Mutations in a nanobody designed against an Adineta steineri CUE domain-containing protein

The target, CUE domain-containing protein from Adineta steineri: MSTNEQQQNTEQLNMLKERFPHINENKLTRVLQRHDGDFDKVCARLNQREARCNKWESLETRFGPAITTLQQENPSIQSFKRFRLLKIMERFEGDLEKVNEFLQKS

The starting nanobody, numbered sequentially along its chain: QVQLVESGGGLVRPGGSLRLSCAASGSLDSFAFMGWYRQAPGKQRELVARITNFGRKRYADSVKGRFTISRDNAKNAVYLQMNSLKPEDTAVYYCNAIHYKDFDKGYWGQGTQVTVSS

This is the structural model for those sequences.
């Protein structure tokens, strides 16, 4: 392995560690290797993960208690996936009557 | 399959401190969130603190400034440092983790009792 390749690999890993400080270094190394050192593709994939996490946390904060109550009161919707219910709540802006009508017709 | 095991609970006087630990049997890389919830007798389980894979922390208002959540990826562990404890903090504390690929695929520990009493 040439000195230039070693420097490039080390620089890319260090940049990934700075951007994603809580992802295990061995995981960052494996993801970088899996994508043939394509730094931009790795960043895009990891950023997509972060965006999904931020979305879930936002929805859970806003609608989580209402979803919990709705499922406790309506056994027919207890089998629905929670993240899907959170997105449905967002779609109808928290209007429980509209959400209930939508889920009953599903 | 991931297992979460809490430790560090106990009896402490008001104003005291405890540190809870949550050890995971699997890789933390699979989790979008790890955190702590608590449940007092007769109450619903409530969020205490949560940490994201990218280090963002969130706290319940009632513990803000007194509790600190942290994550050690090398040890596959999450910690809750609890300072200035009050009788109102008495509860069973549960570790929780939410999976990246399926946010409905979450894991709970068995809980550890924290009792703050004279």
């Amino acid at each position: 392995m040439s000195t230039n390749e070693q420097q490039q690999n080390t620089e890319q890993l260090n940049m990934l560690k700075e951007r994603f400080p809580h992802i295990n270094e061995n995981k960052l190394t494996r993801v970088l290797q899996r994508h043939d050192g394509d730094f931009d593709k790795v960043c895009a994939r990891l950023n997509q993960r972060e965006a999904r996490c931020n979305k879930w946390e936002s929805l859970e904060t806003r609608f989580g208690p209402a979803i919990t109550t709705l499922q406790q009161e309506n056994p027919s919707i207890q089998s629905f996936k929670r993240f899907r219910l959170l997105k449905i709540m967002e779609r109808f802006e928290g209007d429980l009557e509209k959400v209930n009508e939508f889920l009953q017709k599903s | 399959q991931v297992q979460l095991v809490e430790s560090g609970g106990g009896l402490v006087r008001p104003g005291g401190s405890l540190r809870l630990s949550c050890a995971a049997s699997g890789s933390l890389d699979s989790f979008a969130f790890m955190g702590w919830y608590r449940q007092a007798p007769g109450k619903q389980r409530e969020l205490v603190a949560r940490i994201t894979n990218f280090g963002r922390k969130r706290y319940a208002d009632s513990v803000k400034g007194r509790f600190t959540i942290s994550r050690d990826n090398a040890k596959n562990a999450v910690y809750l440092q609890m300072n200035s404890l009050k009788p109102e903090d008495t509860a069973v504390y549960y570790c929780n983790a939410i999976h990246y690929k399926d946010f409905d695929k979450g894991y709970w520990g068995q809980g550890t009792q924290v009792t703050v009493s004279s």

All structures here are predictions, and each mutation's effect comes from comparing modelled interfaces rather than from measurement.

The first mutant, p.Arg50Lys in CDR2, is predicted to impair binding relative to the starting design. The nanobody's Arg50 lies against the target's Trp56 and forms a salt bridge with its Glu57. Lysine keeps the charge but is shorter and lacks the flat guanidinium group. The mutant cannot be placed reliably on the target, so its contacts are unknown, but charge alone seems insufficient. The starting design remains the template, the leading design on which each mutant is built and against which it is judged.

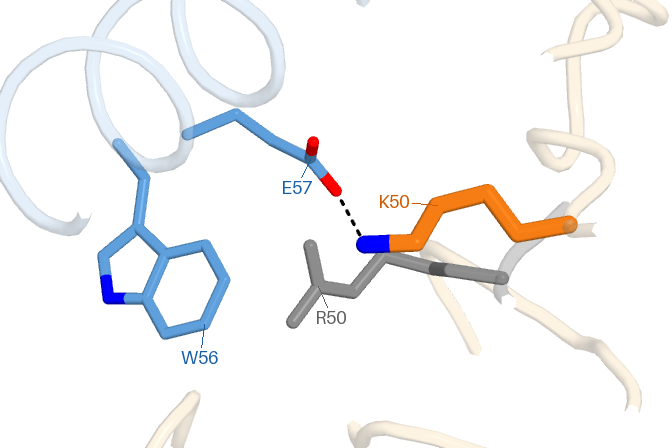
The p.Arg50Lys site with target Trp56 and Glu57, showing the old side chain in gray, the new one in orange and target residues in blue. The close-ups each come from a single predicted structure, whose polar contacts are dashed; some don't hold up in repeat predictions, and the text doesn't count them.

In CDR3, p.Phe103Tyr is predicted to boost binding greatly. The phenylalanine touches the target's Arg52, Cys53, Trp56 and Phe83, of which tyrosine keeps Trp56 and Phe83. Elsewhere, the nanobody's Phe33 trades target Cys53 for Glu60, its Thr52 reaches Cys53 and its Arg50 gains a hydrogen bond to Thr61, while its Asp104 loses some contact with Arg82. The new hydroxyl has no evident partner, so the benefit may come from this wider resettling. This mutant becomes the template.

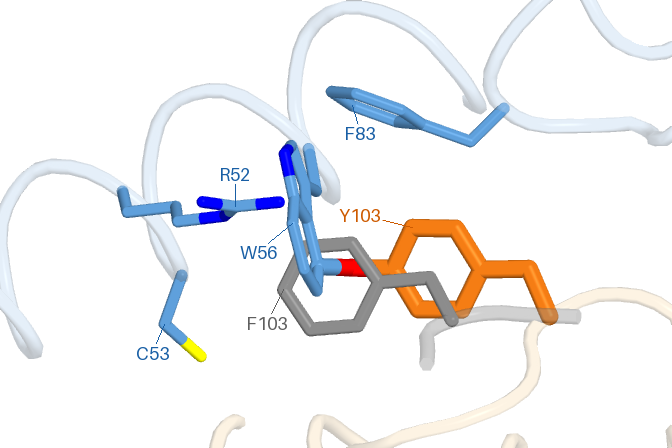
The p.Phe103Tyr mutation with target Arg52, Cys53, Trp56 and Phe83.

With p.Phe33Pro in CDR1, the design ranks far worse. The nanobody's Phe33 covers Trp56, Glu57 and Glu60 on a target helix, whereas proline only grazes Cys53 and Trp56. The nanobody shifts, bringing its Phe31 onto target Ile23 and its Tyr103 onto Arg52 and Cys53, but loosening its Arg58 from Glu57. Proline probably fails to replace the broad aromatic surface, and may also strain the backbone.

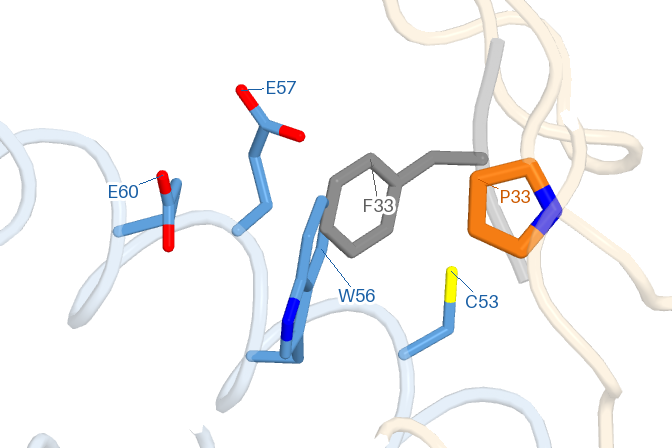
The p.Phe33Pro mutation with target Cys53, Trp56, Glu57 and Glu60.

The double mutant p.Asn53Ala/p.Tyr100Trp is predicted to improve binding. Nanobody position 53 in CDR2 is peripheral either way, brushing target His22 and Cys53, and as alanine also Ile23. In CDR3, Tyr100 rests on target Arg49 and hydrogen-bonds to it. Tryptophan gives up that bond but spans both Arg49 and Cys53. A larger ring plausibly suits this surface, though the pair does not reveal which mutation is responsible. Both enter the template.

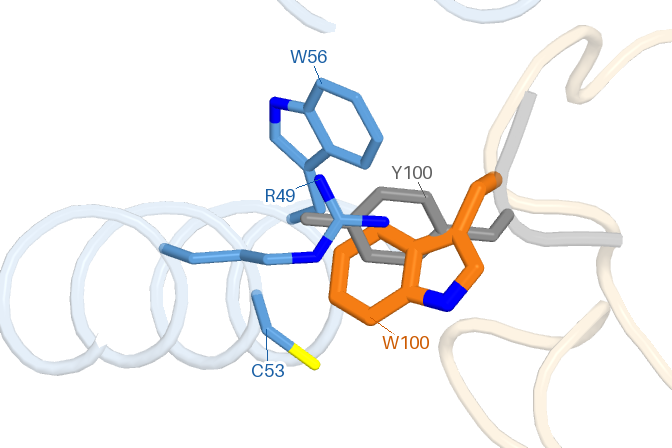
The p.Tyr100Trp mutation with target Arg49, Cys53 and Trp56.

Combining p.Phe33Tyr/p.Phe54His is predicted to be severely damaging. In the template, Phe33 lies over the target's Trp56, Glu57 and Glu60, while Phe54 in CDR2 nestles among its Phe20, Ile23, Arg49, Glu50 and Cys53. That hollow is lined by hydrophobic side chains and, presumably, the aliphatic stems of charged ones. Both replacements add polarity, and no dependable complex emerges. Either or both could be responsible.

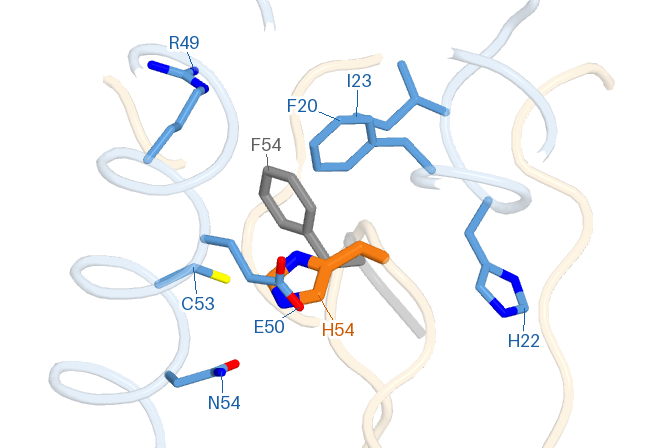
The p.Phe54His mutation, laid onto the template's pose, with target Phe20, His22, Ile23, Arg49, Glu50, Cys53 and Asn54.

For p.Arg56Ser/p.Tyr103Leu, predicted binding is essentially unchanged. The nanobody's Arg56 in CDR2 leans on target Asn54, which serine hardly reaches. Leucine at 103 keeps the contacts with target Trp56 and Phe83 and adds a main-chain hydrogen bond with Arg82, while the nanobody's Asp29 leaves Asn24. Position 103 apparently need not be aromatic, although a gain at one site could mask a loss at the other. The template keeps arginine and tyrosine.

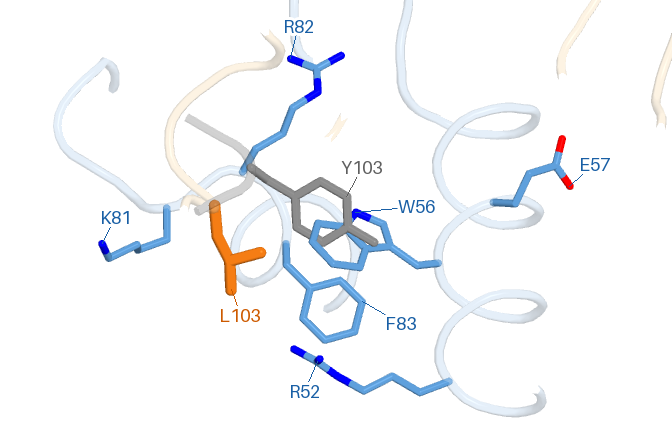
The p.Tyr103Leu mutation with target Arg52, Trp56, Glu57, Lys81, Arg82 and Phe83.

Back at nanobody position 50, p.Arg50Thr is predicted to be tolerated, with no net gain. Arginine's salt bridge to target Glu57 and hydrogen bond to Thr61 disappear, but threonine still touches Glu57 and hydrogen-bonds to it. The nanobody's Leu47 picks up Thr61 as its Arg58 loses a hydrogen bond there, and its Phe54 reaches Leu46. This salt bridge therefore looks dispensable. Since lysine fared worse, albeit in an earlier template, the fit of the polar group may matter more than its charge. Arg50 stays.

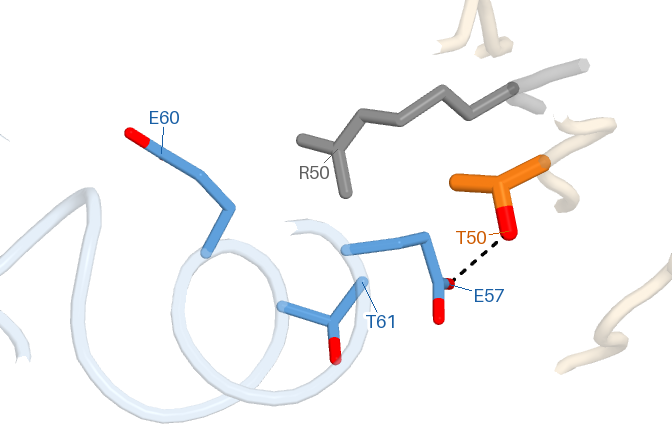
The p.Arg50Thr mutation with target Glu57, Glu60 and Thr61.

The mutation p.Phe54Ile is predicted to diminish binding sharply. The phenyl ring that sits among target Phe20, Ile23, Arg49, Glu50 and Cys53 gives way to a shorter, beta-branched side chain, and the nanobody's placement becomes uncertain. Isoleucine is strongly hydrophobic too, which suggests that the hollow also selects for shape and reach.

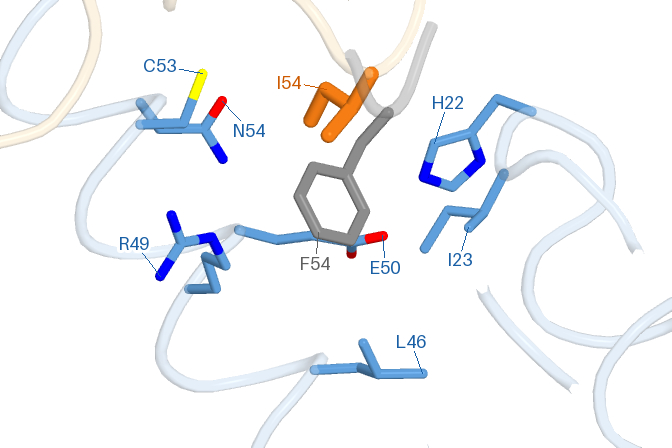
The p.Phe54Ile mutation with target His22, Ile23, Leu46, Arg49, Glu50, Cys53 and Asn54.

Nearby in CDR2, p.Thr52Ser ranks level with the template. Threonine touches the target's Cys53 and Glu57, and serine, without the methyl group, holds on to neither. The nanobody's Phe33 moves from Glu60 to Cys53, its Arg50 exchanges the Thr61 hydrogen bond for contact with Trp56, its Phe54 gains Leu46, and its Asp29 loses Asn24. Neighbours seem able to make up for the small loss, and the template is unchanged.

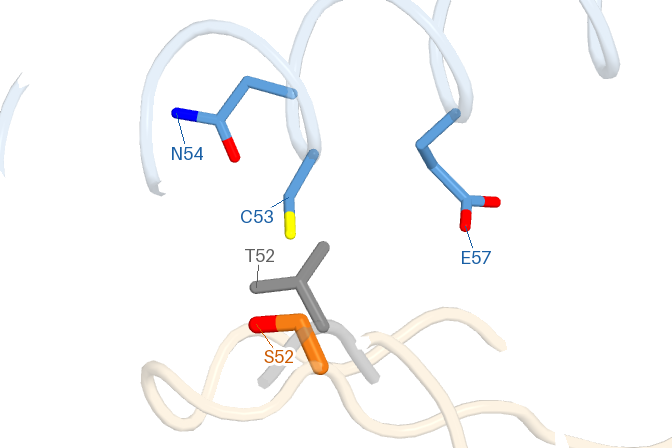
The p.Thr52Ser mutation with target Cys53, Asn54 and Glu57.

The p.Phe54Gln mutant ranks far worse. Glutamine has length, but offers a flexible, polar amide where the ring met target Phe20, Ile23 and the helix bearing Arg49, Glu50 and Cys53. The prediction settles on no trustworthy arrangement. An amide probably pays too much for shedding water in a largely nonpolar hollow.

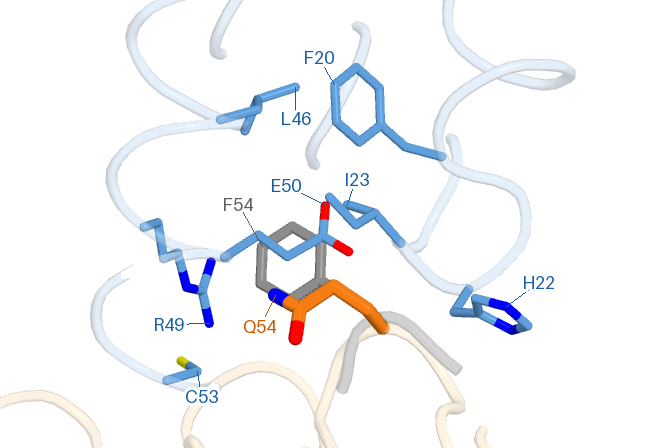
The p.Phe54Gln mutation with target Phe20, His22, Ile23, Leu46, Arg49, Glu50 and Cys53.

In CDR1, p.Asp29Gly makes little difference to predicted binding. Aspartate lies against the target's Asn24 and Lys27, whereas glycine retains only a faint contact with Lys27. The nanobody's framework residue Asn73 also parts from Asn24. Despite the opposite charges of aspartate and lysine, this edge of the interface appears to contribute little. The mutation is not carried forward.

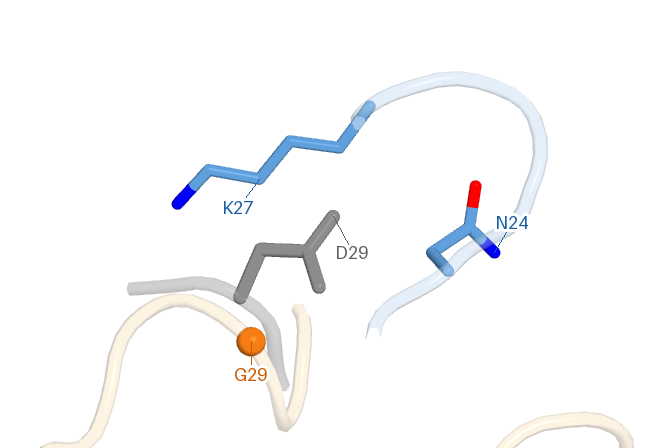
The p.Asp29Gly mutation with target Asn24 and Lys27.

Introducing p.Phe54Pro is predicted to impair binding severely. Proline touches target His22 and Glu50 but abandons Phe20, Ile23, Arg49 and Cys53. The backbone of the nanobody's Asp29 finds a hydrogen bond to Arg49, while its Asp29 and Asn73 both leave Asn24. The compact ring seems to sit at the rim of the hollow without filling it.

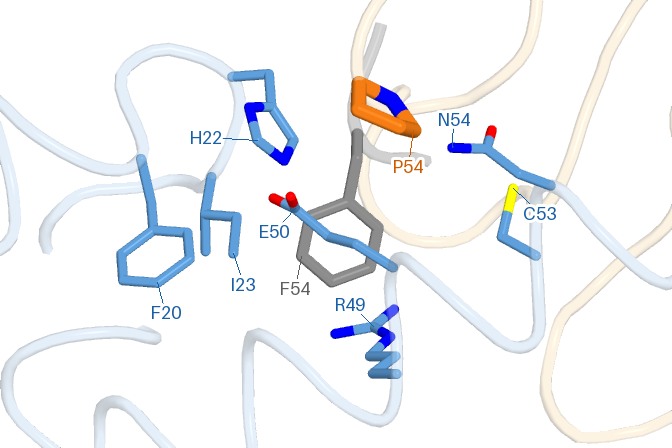
The p.Phe54Pro mutation with target Phe20, His22, Ile23, Arg49, Glu50, Cys53 and Asn54.

The CDR3 mutation p.Asp102Tyr is predicted to be neutral. Neither side chain engages the target consistently, so the ring has nothing to bury itself against in this loop conformation. Farther away, the nanobody's Arg56 and Asn73 lose touch with target Asn54 and Asn24, respectively, at no apparent cost. The template retains Asp102.

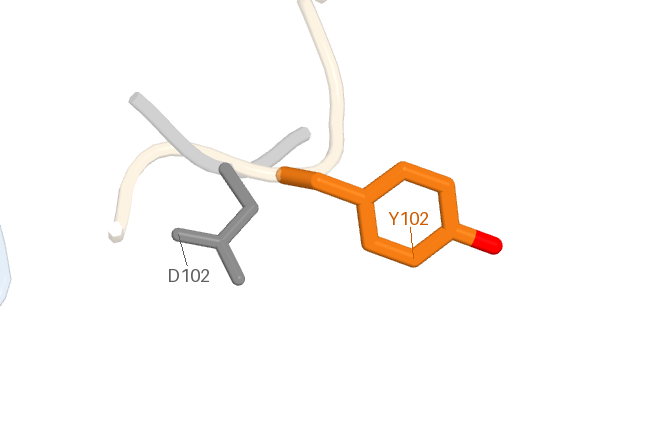
The p.Asp102Tyr mutation, with no target residue near enough to be drawn.

With p.Phe54Leu, binding is predicted to diminish greatly. Leucine is hydrophobic and, like phenylalanine, branches at the gamma carbon, yet the mutant yields no credible docking geometry. Together with isoleucine, this suggests that an aliphatic side chain cannot stand in for the flat ring between the target's Phe20 and Ile23 on one side and its helix on the other.

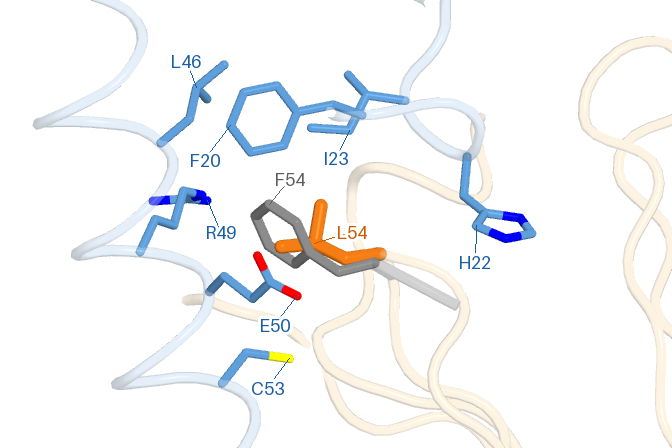
The p.Phe54Leu mutation, laid onto the template's pose, with target Phe20, His22, Ile23, Leu46, Arg49, Glu50 and Cys53.

The substitution p.Phe54Ser is predicted to be highly damaging. Serine is small and polar, with almost none of the surface that phenylalanine presents to target Phe20, Ile23, Arg49, Glu50 and Cys53. The complex is too uncertain to interpret, as one might expect if an anchor has been removed.

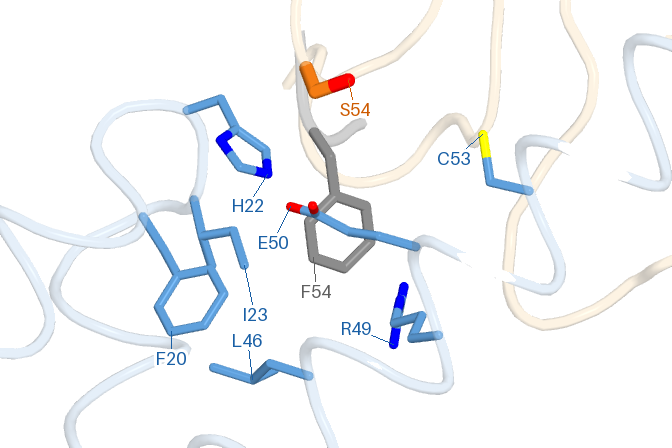
The p.Phe54Ser mutation with target Phe20, His22, Ile23, Leu46, Arg49, Glu50 and Cys53.

In CDR3, p.Asp104Pro is predicted to be advantageous. Aspartate touches target Lys81 and hydrogen-bonds to the backbone of Arg82, whereas proline settles against Ser79 and Phe80. The nanobody's previously idle Asp102 takes over, contacting Lys81 and bonding to the backbone of Arg82 and Phe83, although its Tyr103 leaves Trp56. Proline may hold the loop so that this carboxylate meets the exposed amides at the start of a target helix, a favourable place for negative charge. This mutant is the new template.

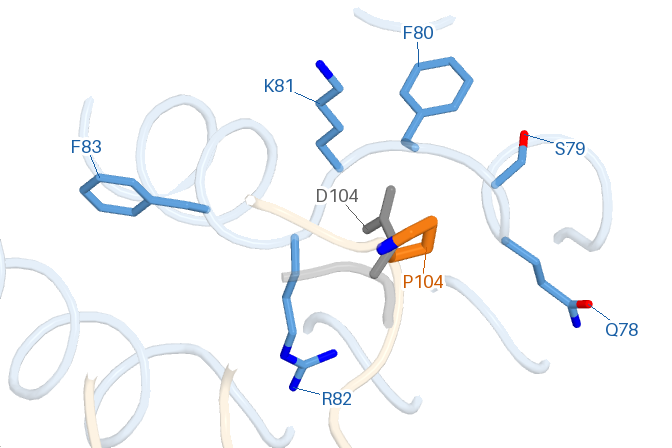
The p.Asp104Pro mutation with target Gln78, Ser79, Phe80, Lys81, Arg82 and Phe83.

The CDR2 pair p.Phe54Tyr/p.Gly55Phe ranks worse. Tyrosine keeps target Ile23, Arg49, Glu50 and Cys53 but swaps Phe20 for His22. Phenylalanine at 55, like the glycine, only skims His22. The nanobody's Asn73 loses its hydrogen bond to the His22 backbone, while its Asp102 gains contact with Trp56. The hydroxyl may displace the ring, or the loop may need glycine's flexibility; the two cannot be separated, and neither mutation is kept.

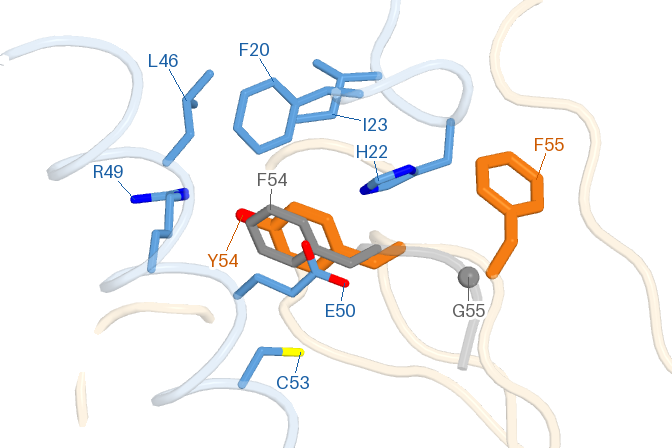
The p.Phe54Tyr/p.Gly55Phe mutations with target Phe20, His22, Ile23, Leu46, Arg49, Glu50 and Cys53.

The combination p.Arg56Thr/p.Pro104Ser is predicted to impair binding. The nanobody's Arg56 touches target Asn54 and hydrogen-bonds to Ser58, whereas threonine only approaches Glu50 and Asn54. Serine at 104 stays on target Ser79 and makes hydrogen bonds with Gln71, Gln78 and Phe80, each involving backbone. However, the nanobody's Asp102 loses Lys81 and its bonds to the Arg82 and Phe83 backbone. That fits the idea that proline positions Asp102, though the loss of Arg56 may contribute too.

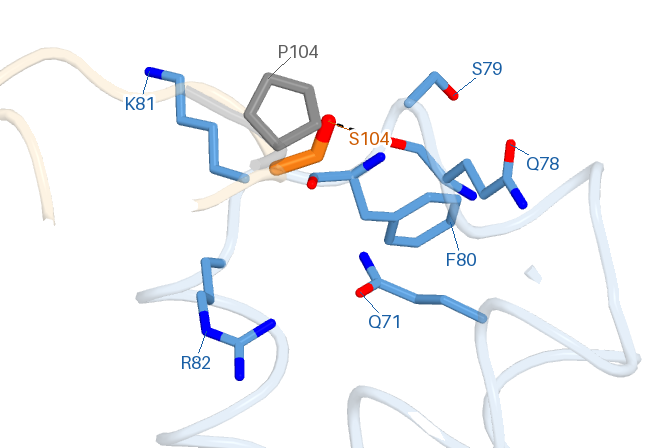
The p.Pro104Ser mutation with target Gln71, Gln78, Ser79, Phe80, Lys81 and Arg82.

The best design overall carries p.Asn53Ala/p.Tyr100Trp/p.Phe103Tyr/p.Asp104Pro. It ranks far better than the starting nanobody, and its interface is predicted with confidence.

The final sequence: QVQLVESGGGLVRPGGSLRLSCAASGSLDSFAFMGWYRQAPGKQRELVARITAFGRKRYADSVKGRFTISRDNAKNAVYLQMNSLKPEDTAVYYCNAIHWKDYPKGYWGQGTQVTVSS

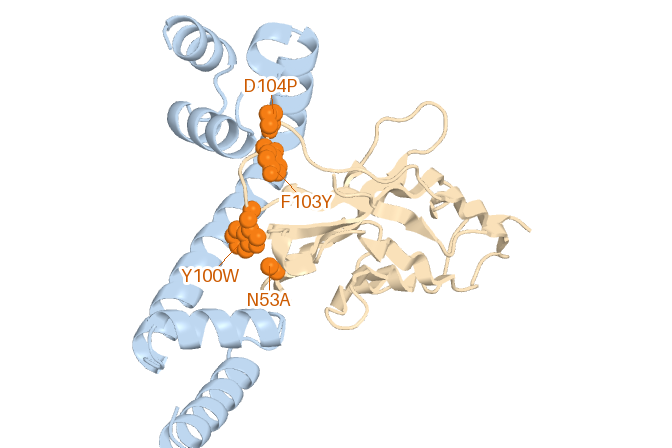
The final complex, with the target in pale blue, the nanobody in pale orange and side chains that differ from the start as orange spheres.

The predictions favour, above all, phenylalanine at nanobody position 54, filling the hollow formed by target Phe20, Ile23, Arg49, Glu50 and Cys53. Aliphatic, polar and proline replacements all rank far worse, and histidine and tyrosine, each tested only with another mutation, also lose ground. The helical face around target Trp56 and Glu57 suits the ring of the nanobody's Phe33, where proline is best avoided. Target Glu57 also takes polar partners: the nanobody's Arg58 forms a salt bridge, and position 50 accepts arginine or threonine, while lysine is disfavoured.

In CDR3, the models favour Trp100 over target Arg49 and Cys53, tested together with the nanobody's Ala53. They prefer tyrosine to phenylalanine at 103, with leucine a possible alternative. They also favour Pro104 against target Ser79 and Phe80, with the nanobody's Asp102 bonding to the backbone from Arg82 to Arg84. Nanobody positions 29 and 52 tolerate smaller side chains, but the indifference of position 102 was seen only before Pro104 brought it into the interface and should not be assumed afterwards.